# Changing a minibinder for an Asp/Glu/Hydantoin racemase family protein

The target is an Asp/Glu/Hydantoin racemase family protein.

Target sequence: MRLLLINPNTNAGTTSMMRGIAQATASAGTVIDAMSAPYGVPLITNEEALAQSAKAVQALTGAITTAPPDGVIIAAFGDPGLAALRLRLSCPVTGIAEAGMAEAGAGRRPFAVVTTTPDLVSSITGLARAYGHEKTFRGVALTKGDVHAIMADHATLVEALAEACAEAIETMGAQALVIGGGPLGQAAQSLNLRFSVPVIAPIPAAVRLAQKRVSRGH

Starting binder: MANYVTPEQRRIFDELFELEEEVSEYLKKNGTKEERREFLAFFERLAERLERAARREAERRAR

The predicted pose of the binder on its target:
Amino acid sequence: MRLLLINPNTNAGTTSMMRGIAQATASAGTVIDAMSAPYGVPLITNEEALAQSAKAVQALTGAITTAPPDGVIIAAFGDPGLAALRLRLSCPVTGIAEAGMAEAGAGRRPFAVVTTTPDLVSSITGLARAYGHEKTFRGVALTKGDVHAIMADHATLVEALAEACAEAIETMGAQALVIGGGPLGQAAQSLNLRFSVPVIAPIPAAVRLAQKRVSRGH
Amino acid sequence: MANYVTPEQRRIFDELFELEEEVSEYLKKNGTKEERREFLAFFERLAERLERAARREAERRAR
Repeated sequence: MRLLLINPNTNAGTTSMMRGIAQATASAGTVIDAMSAPYGVPLITNEEALAQSAKAVQALTGAITTAPPDGVIIAAFGDPGLAALRLRLSCPVTGIAEAGMAEAGAGRRPFAVVTTTPDLVSSITGLARAYGHEKTFRGVALTKGDVHAIMADHATLVEALAEACAEAIETMGAQALVIGGGPLGQAAQSLNLRFSVPVIAPIPAAVRLAQKRVSRGH
Repeated sequence: MANYVTPEQRRIFDELFELEEEVSEYLKKNGTKEERREFLAFFERLAERLERAARREAERRAR
């Protein structure tokens, strides 16, 4: 099967990294292609940028239908454009927030989202409710410090996320965690080794769900 | 399941999203920044409601 990963931001390096993560997760015989948003910002940190990215994803509908994949993955933790693409495409469309939360909340397990972007807390909370996780969703745990400084260094990012993970477990009662960002997902492997609860990387979760949806057909 | 929308419904939704673009361009030229932003926010919520309705319908068809 061929899955198309859409990066809703404009950063081509981020697109390449997320495609690599998705390809490493994909089953044998699955090919991951990727596209970046044609406009917007290189890093989505607020609701205005998220709304703009939704429009940019929607604008790709023509290109997608010209060379239709077996499925689409929207690779920003806000699932921008998910509804629009589902209404307009004939193939399954999967969001990484949708998939990450579905895995974390499996079996009615209390879960939290861990992220670096305080201005997106309301949007993430709204998604958890819209996806039906109101009873199991414990909230959003934020890293401390400036998001750009944290993102500049991988080791700094992992330690900041680890502190937020610990807080979510201790103070929010989370029994599973979702890393709330596509580019942040590489940290989840290290974090899983450090914590006794699952730490869900959203892109791998989305690849699993998208493959399942395509394999069911229809 | 994974494909919530019939070919007939997709044609209708394509027309709806085309009209959204036309209204957005009209407001860009003739409206205020706030009027255009409010329209786009309203349309985003409408699209979400339509997707939920389409999903429920697809679930009924699968039964």

All structures here are computed models, and all binding outcomes are predictions drawn from them, not measurements.

Variant 1. True or false: V5T and R37F would boost the starting binder's predicted affinity for the target. Result: False; it stays about level. In the binder's opening loop, T5 keeps valine's contact with target L87 and adds a hydrogen bond to its backbone. On helix 2, F37 meets target E47, E48 and A51, where arginine has no steady partner. Losses elsewhere, including binder E20's hydrogen bond to target Q58, may offset these gains. The starting design remains the template, the best so far.

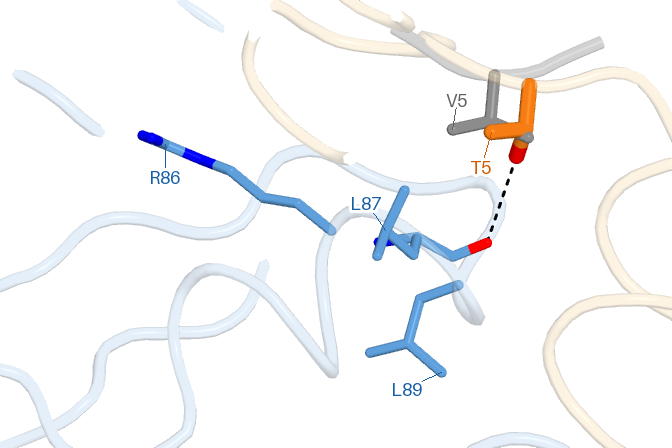
V5T beside target R86, L87 and L89, with the old side chain gray, the new one orange and target residues blue. In every panel, a dashed line is a polar contact in that particular model; the discussion ignores those that don't recur across predictions.

Variant 2. In the computational model, do A2S and E21D tighten or loosen the complex? Result: Neither; modelled binding is essentially unchanged. Binder loop residue 2 rests against target P92 as either alanine or serine. On helix 1, D21 gains a salt bridge to target K55, with no evident benefit. The template stays.

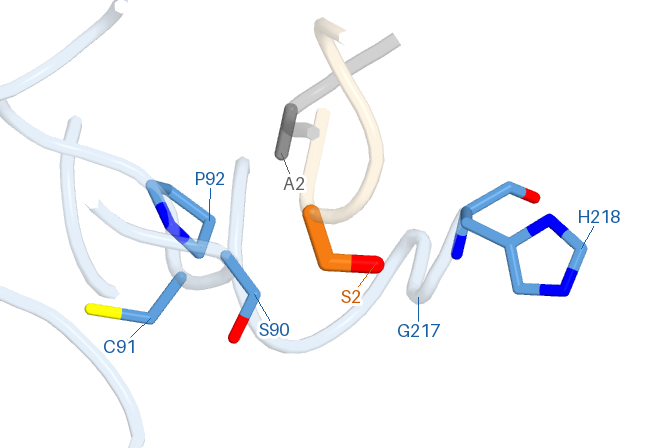
A2S near target S90, P92 and H218, with the old binder laid onto the new pose.

Variant 3. Assume A2S and R37F are introduced together. Is binding predicted to drop? Result: No, it is predicted to stay about level. Binder S2 keeps target P92 and adds hydrogen bonds to the backbone of G217 and H218, while binder F37 again meets target E47, E48 and A51. Extra contacts need not mean a better design, and neither change is kept.

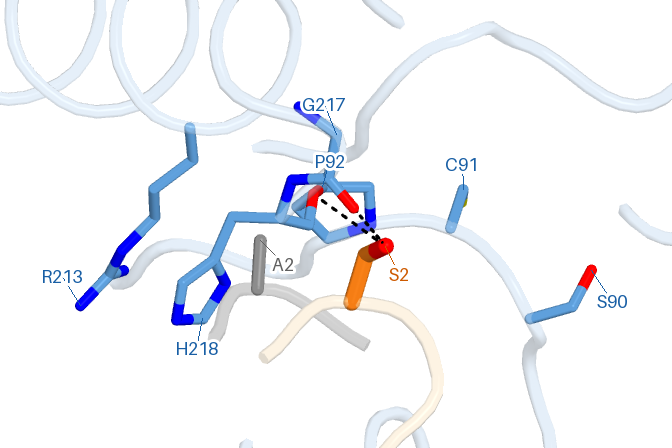
A2S with target S90, P92, G217 and H218.

Variant 4. Is binding lost with D14A and L50F? Result: Yes, predicted binding declines. On binder helix 1, alanine gives up D14's salt bridge and only grazes target R88. On helix 2, F50 lies against target L87 much as leucine does. Depriving R88 of a polar partner is the likelier cost, though the bulkier ring may contribute. Both changes are discarded.

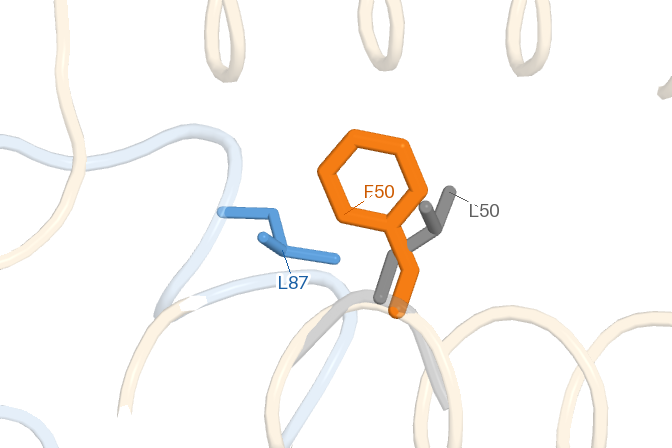
L50F beside target L87.

Variant 5. Do V5T and E20S impair binding to the target? Result: Yes, predicted binding is impaired. Binder T5 still touches target L87. On helix 1, however, the short serine loses E20's salt bridge to target K55 and its hydrogen bond to Q58. Since V5T is tolerated in variant 1, E20S is the probable cause. The template stands.

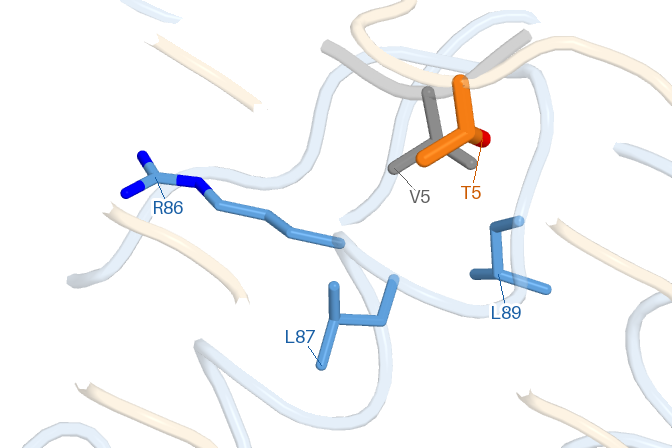
V5T with target R86, L87 and L89.

Variant 6. True or false: Y4R and R10Y would raise affinity. Result: False; predicted affinity goes down. Binder Y4, in the loop, lies against target R86, whereas R4 finds no steady contact, perhaps because like charges repel. On helix 1, Y10 retains arginine's contacts with target R88, L89 and S90, adding L87 and hydrogen bonds to the target backbone. That suggests the loss arises at position 4, although neither change is tested alone. Neither is kept.

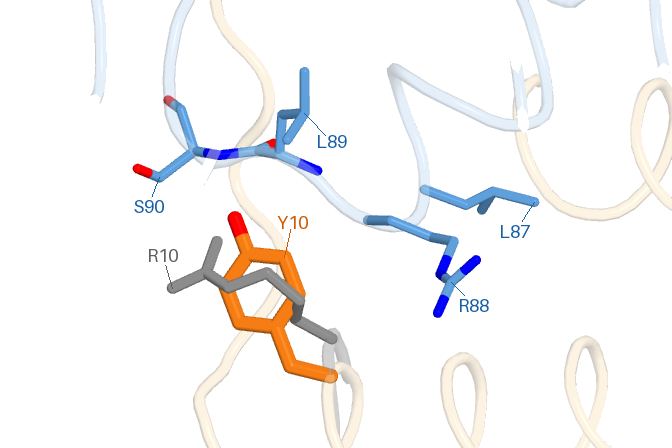
R10Y beside target L87, R88, L89 and S90.

Variant 7. Do V5E and E51K tighten or loosen the modelled complex? Result: They loosen it greatly. The model cannot place this binder reliably, so only the old contacts offer clues. Binder V5 touches target L87, while E51 on helix 2 lies against target A83, R86 and L87 and forms a salt bridge with R86. A charge beside leucine and a lysine facing arginine could both be costly. The template is retained.

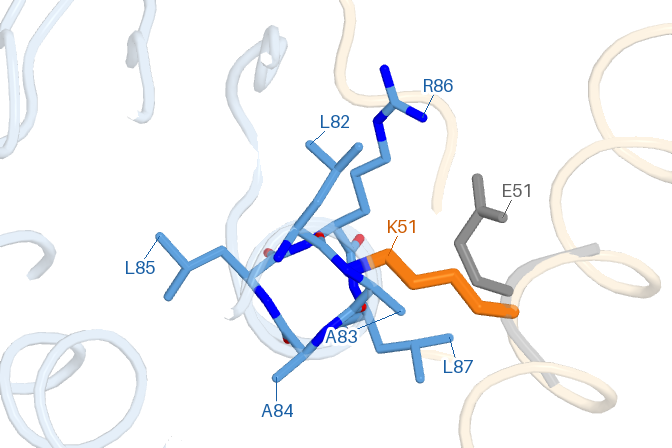
E51K near target A83, R86 and L87, with the variant laid onto the earlier design's pose.

Variant 8. Suppose R36Y and E48K are made on binder helix 2. Is binding predicted to drop? Result: No, it is predicted to rise. Binder K48 settles against target A83, which the glutamate only brushes; position 36 has no steady target contact before or after. Elsewhere, binder S24 gains a hydrogen bond to target K55, and binder R37 meets target E48. The helices may sit better overall, but neither change can be credited alone. Both enter the template.

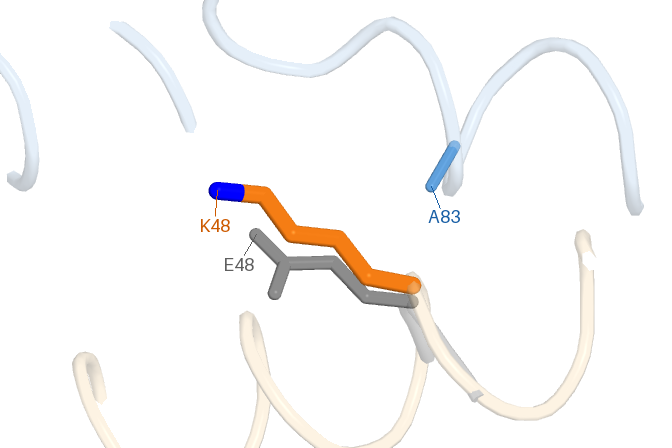
E48K beside target A83.

Variant 9. Is binding lost with N3H and E44S? Result: No, predicted binding is preserved. Histidine in the binder loop gives up N3's contact with target S90, including a hydrogen bond to its backbone. Serine on helix 2 loses E44's faint contacts with target A54 and G81. These interactions appear dispensable, but with no gain the template stays.

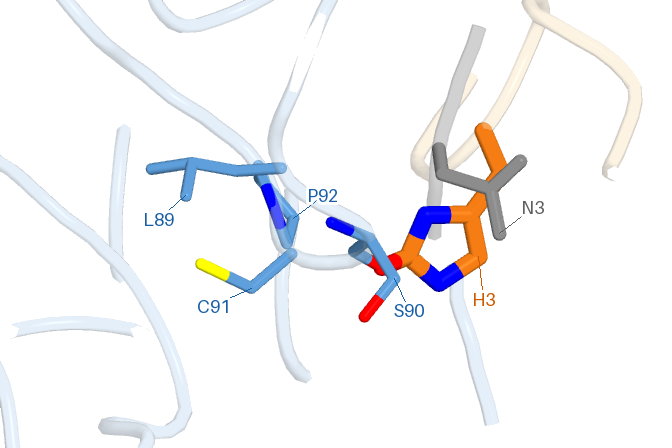
N3H with target L89, S90, C91 and P92.

Variant 10. Do A2S and A53I impair binding? Result: No; predicted binding is left intact. Binder S2 trades contact with target P92 for glancing approaches to S90 and H218. Position 53, on helix 2, has no lasting target partner as alanine or isoleucine, so the added bulk seems to go unused. Neither change is carried forward.

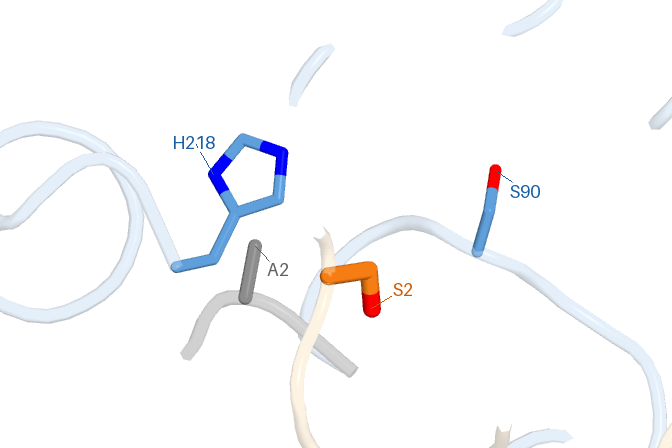
A2S near target S90 and H218, with the old binder laid onto the new pose.

Variant 11. True or false: A47S and K48L would boost affinity. Result: False; predicted affinity falls. On binder helix 2, A47 lightly touches target A83, A84 and L87, and serine keeps only the faint contacts with A83 and L87. Binder L48 barely reaches target A83, where lysine fits closely. A hydroxyl beside this nonpolar patch, the loss of lysine's reach, or both may be responsible, despite a new salt bridge from binder R37 to target E48. The template holds.

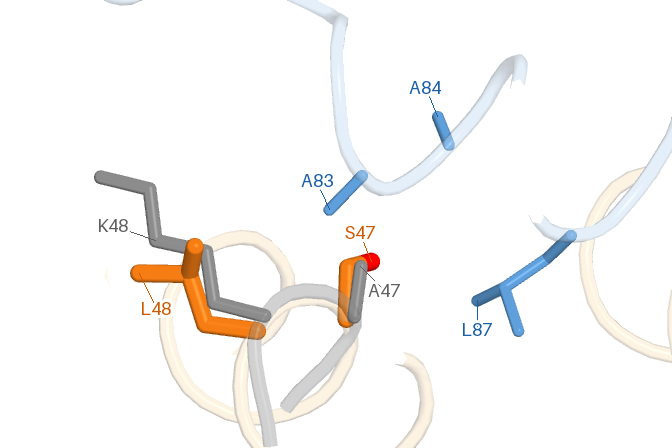
A47S and K48L with target A83, A84 and L87.

Variant 12. In the model, do R37F and A41F tighten or loosen the complex? Result: They tighten the modelled complex. On binder helix 2, F37 touches target E48 as arginine does. F41 reaches target E47, E48 and A51, where alanine has no steady contact, and binder L40 now also meets A51. A large ring can cover both an alanine and the nonpolar stems of glutamates. Since R37F brings no gain in variants 1 and 3, A41F is plausibly the main contributor, though the rings may act together. Both join the template.

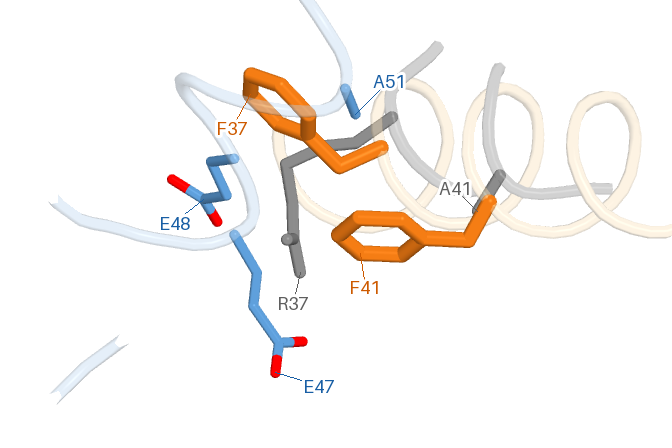
A41F and R37F beside target E47, E48 and A51.

Variant 13. Assume A2S and E21D are tried on this new template. Is binding predicted to drop? Result: No, it is predicted to hold about steady. Binder S2 keeps target P92, touches H218 and forms a backbone hydrogen bond with S90. Binder E21 by now has a salt bridge to target K55, which D21 preserves, so either acid seems to serve. The template is unchanged.

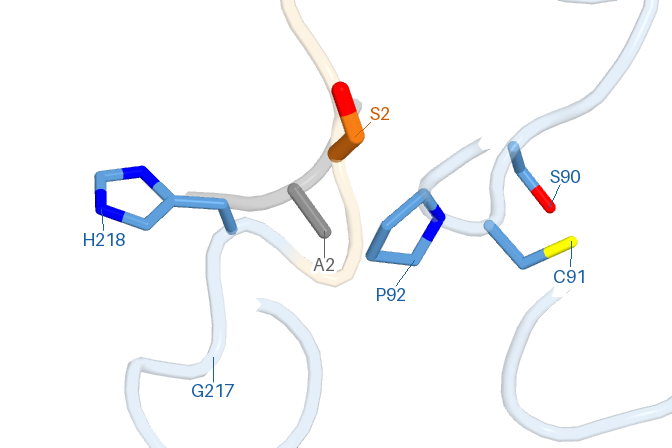
A2S with target S90, P92, G217 and H218.

Variant 14. Is binding lost with V5T and D14N? Result: No, it is preserved in the prediction. Binder T5 only skims target R86, L87 and L89. Binder N14 replaces the salt bridge to target R88 with a hydrogen bond and close contact. Set beside variant 4, this suggests R88 needs a polar partner, though not necessarily a charged one. Neither change is adopted.

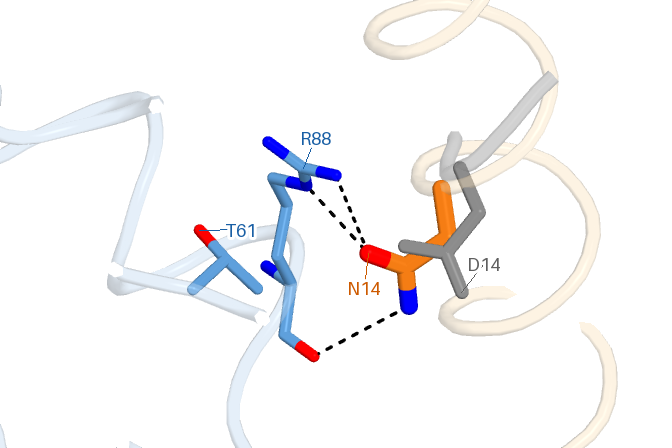
D14N with target T61 and R88.

Variant 15. Do F13D and D14R impair binding? Result: Yes, predicted binding is severely impaired, and no dependable arrangement of the complex emerges. In the template's helix 1, F13 covers target L87 and D14 pairs with target R88. The changes presumably put a charge against leucine and set one arginine against another, though their shares cannot be separated. Both are discarded.

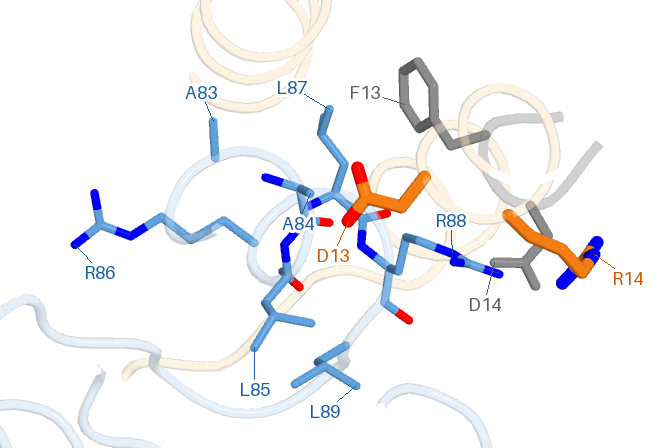
F13D and D14R near target L87 and R88, with the variant laid onto the earlier design's pose.

The best design is variant 12, which carries R36Y, R37F, A41F and E48K. It is predicted to bind far better than the start, with a confidently modelled interface.

Final binder: MANYVTPEQRRIFDELFELEEEVSEYLKKNGTKEEYFEFLFFFERLAKRLERAARREAERRAR

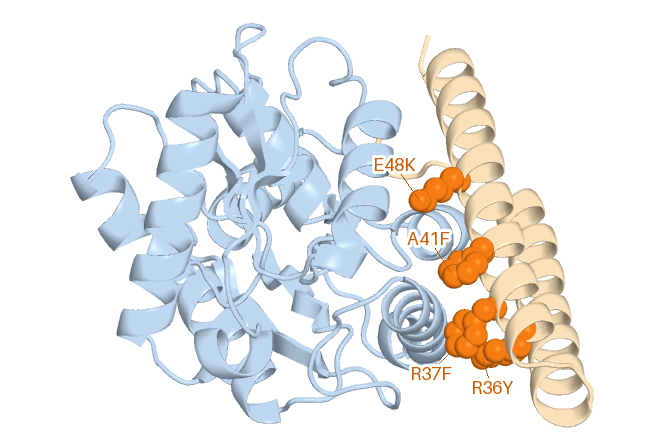
The final complex, with the target pale blue, the binder pale orange and side chains that differ from the start as orange spheres.

What, then, does this target want? The predictions favor nonpolar cover around target L87, supplied by binder V5, F13, F17 and L50, with threonine tolerated at position 5. Around that patch, they favor partners for the target's positive charges: binder E51 and the Y4 ring for R86, aspartate or asparagine at binder position 14 for R88, and binder E20, accompanied by E21 and S24, for K55.

Along binder helix 2, they favor phenylalanines at 37 and 41 against the target's E47, E48 and A51 patch, and K48 beside target A83, a gain seen together with Y36. Binder positions 2, 3, 44 and 53 tolerate the changes tried. Judging from paired changes, the predictions disfavor charges beside target L87, positive side chains facing target R86 or R88, and side chains at binder 14 or 20 too short to hold their polar partners.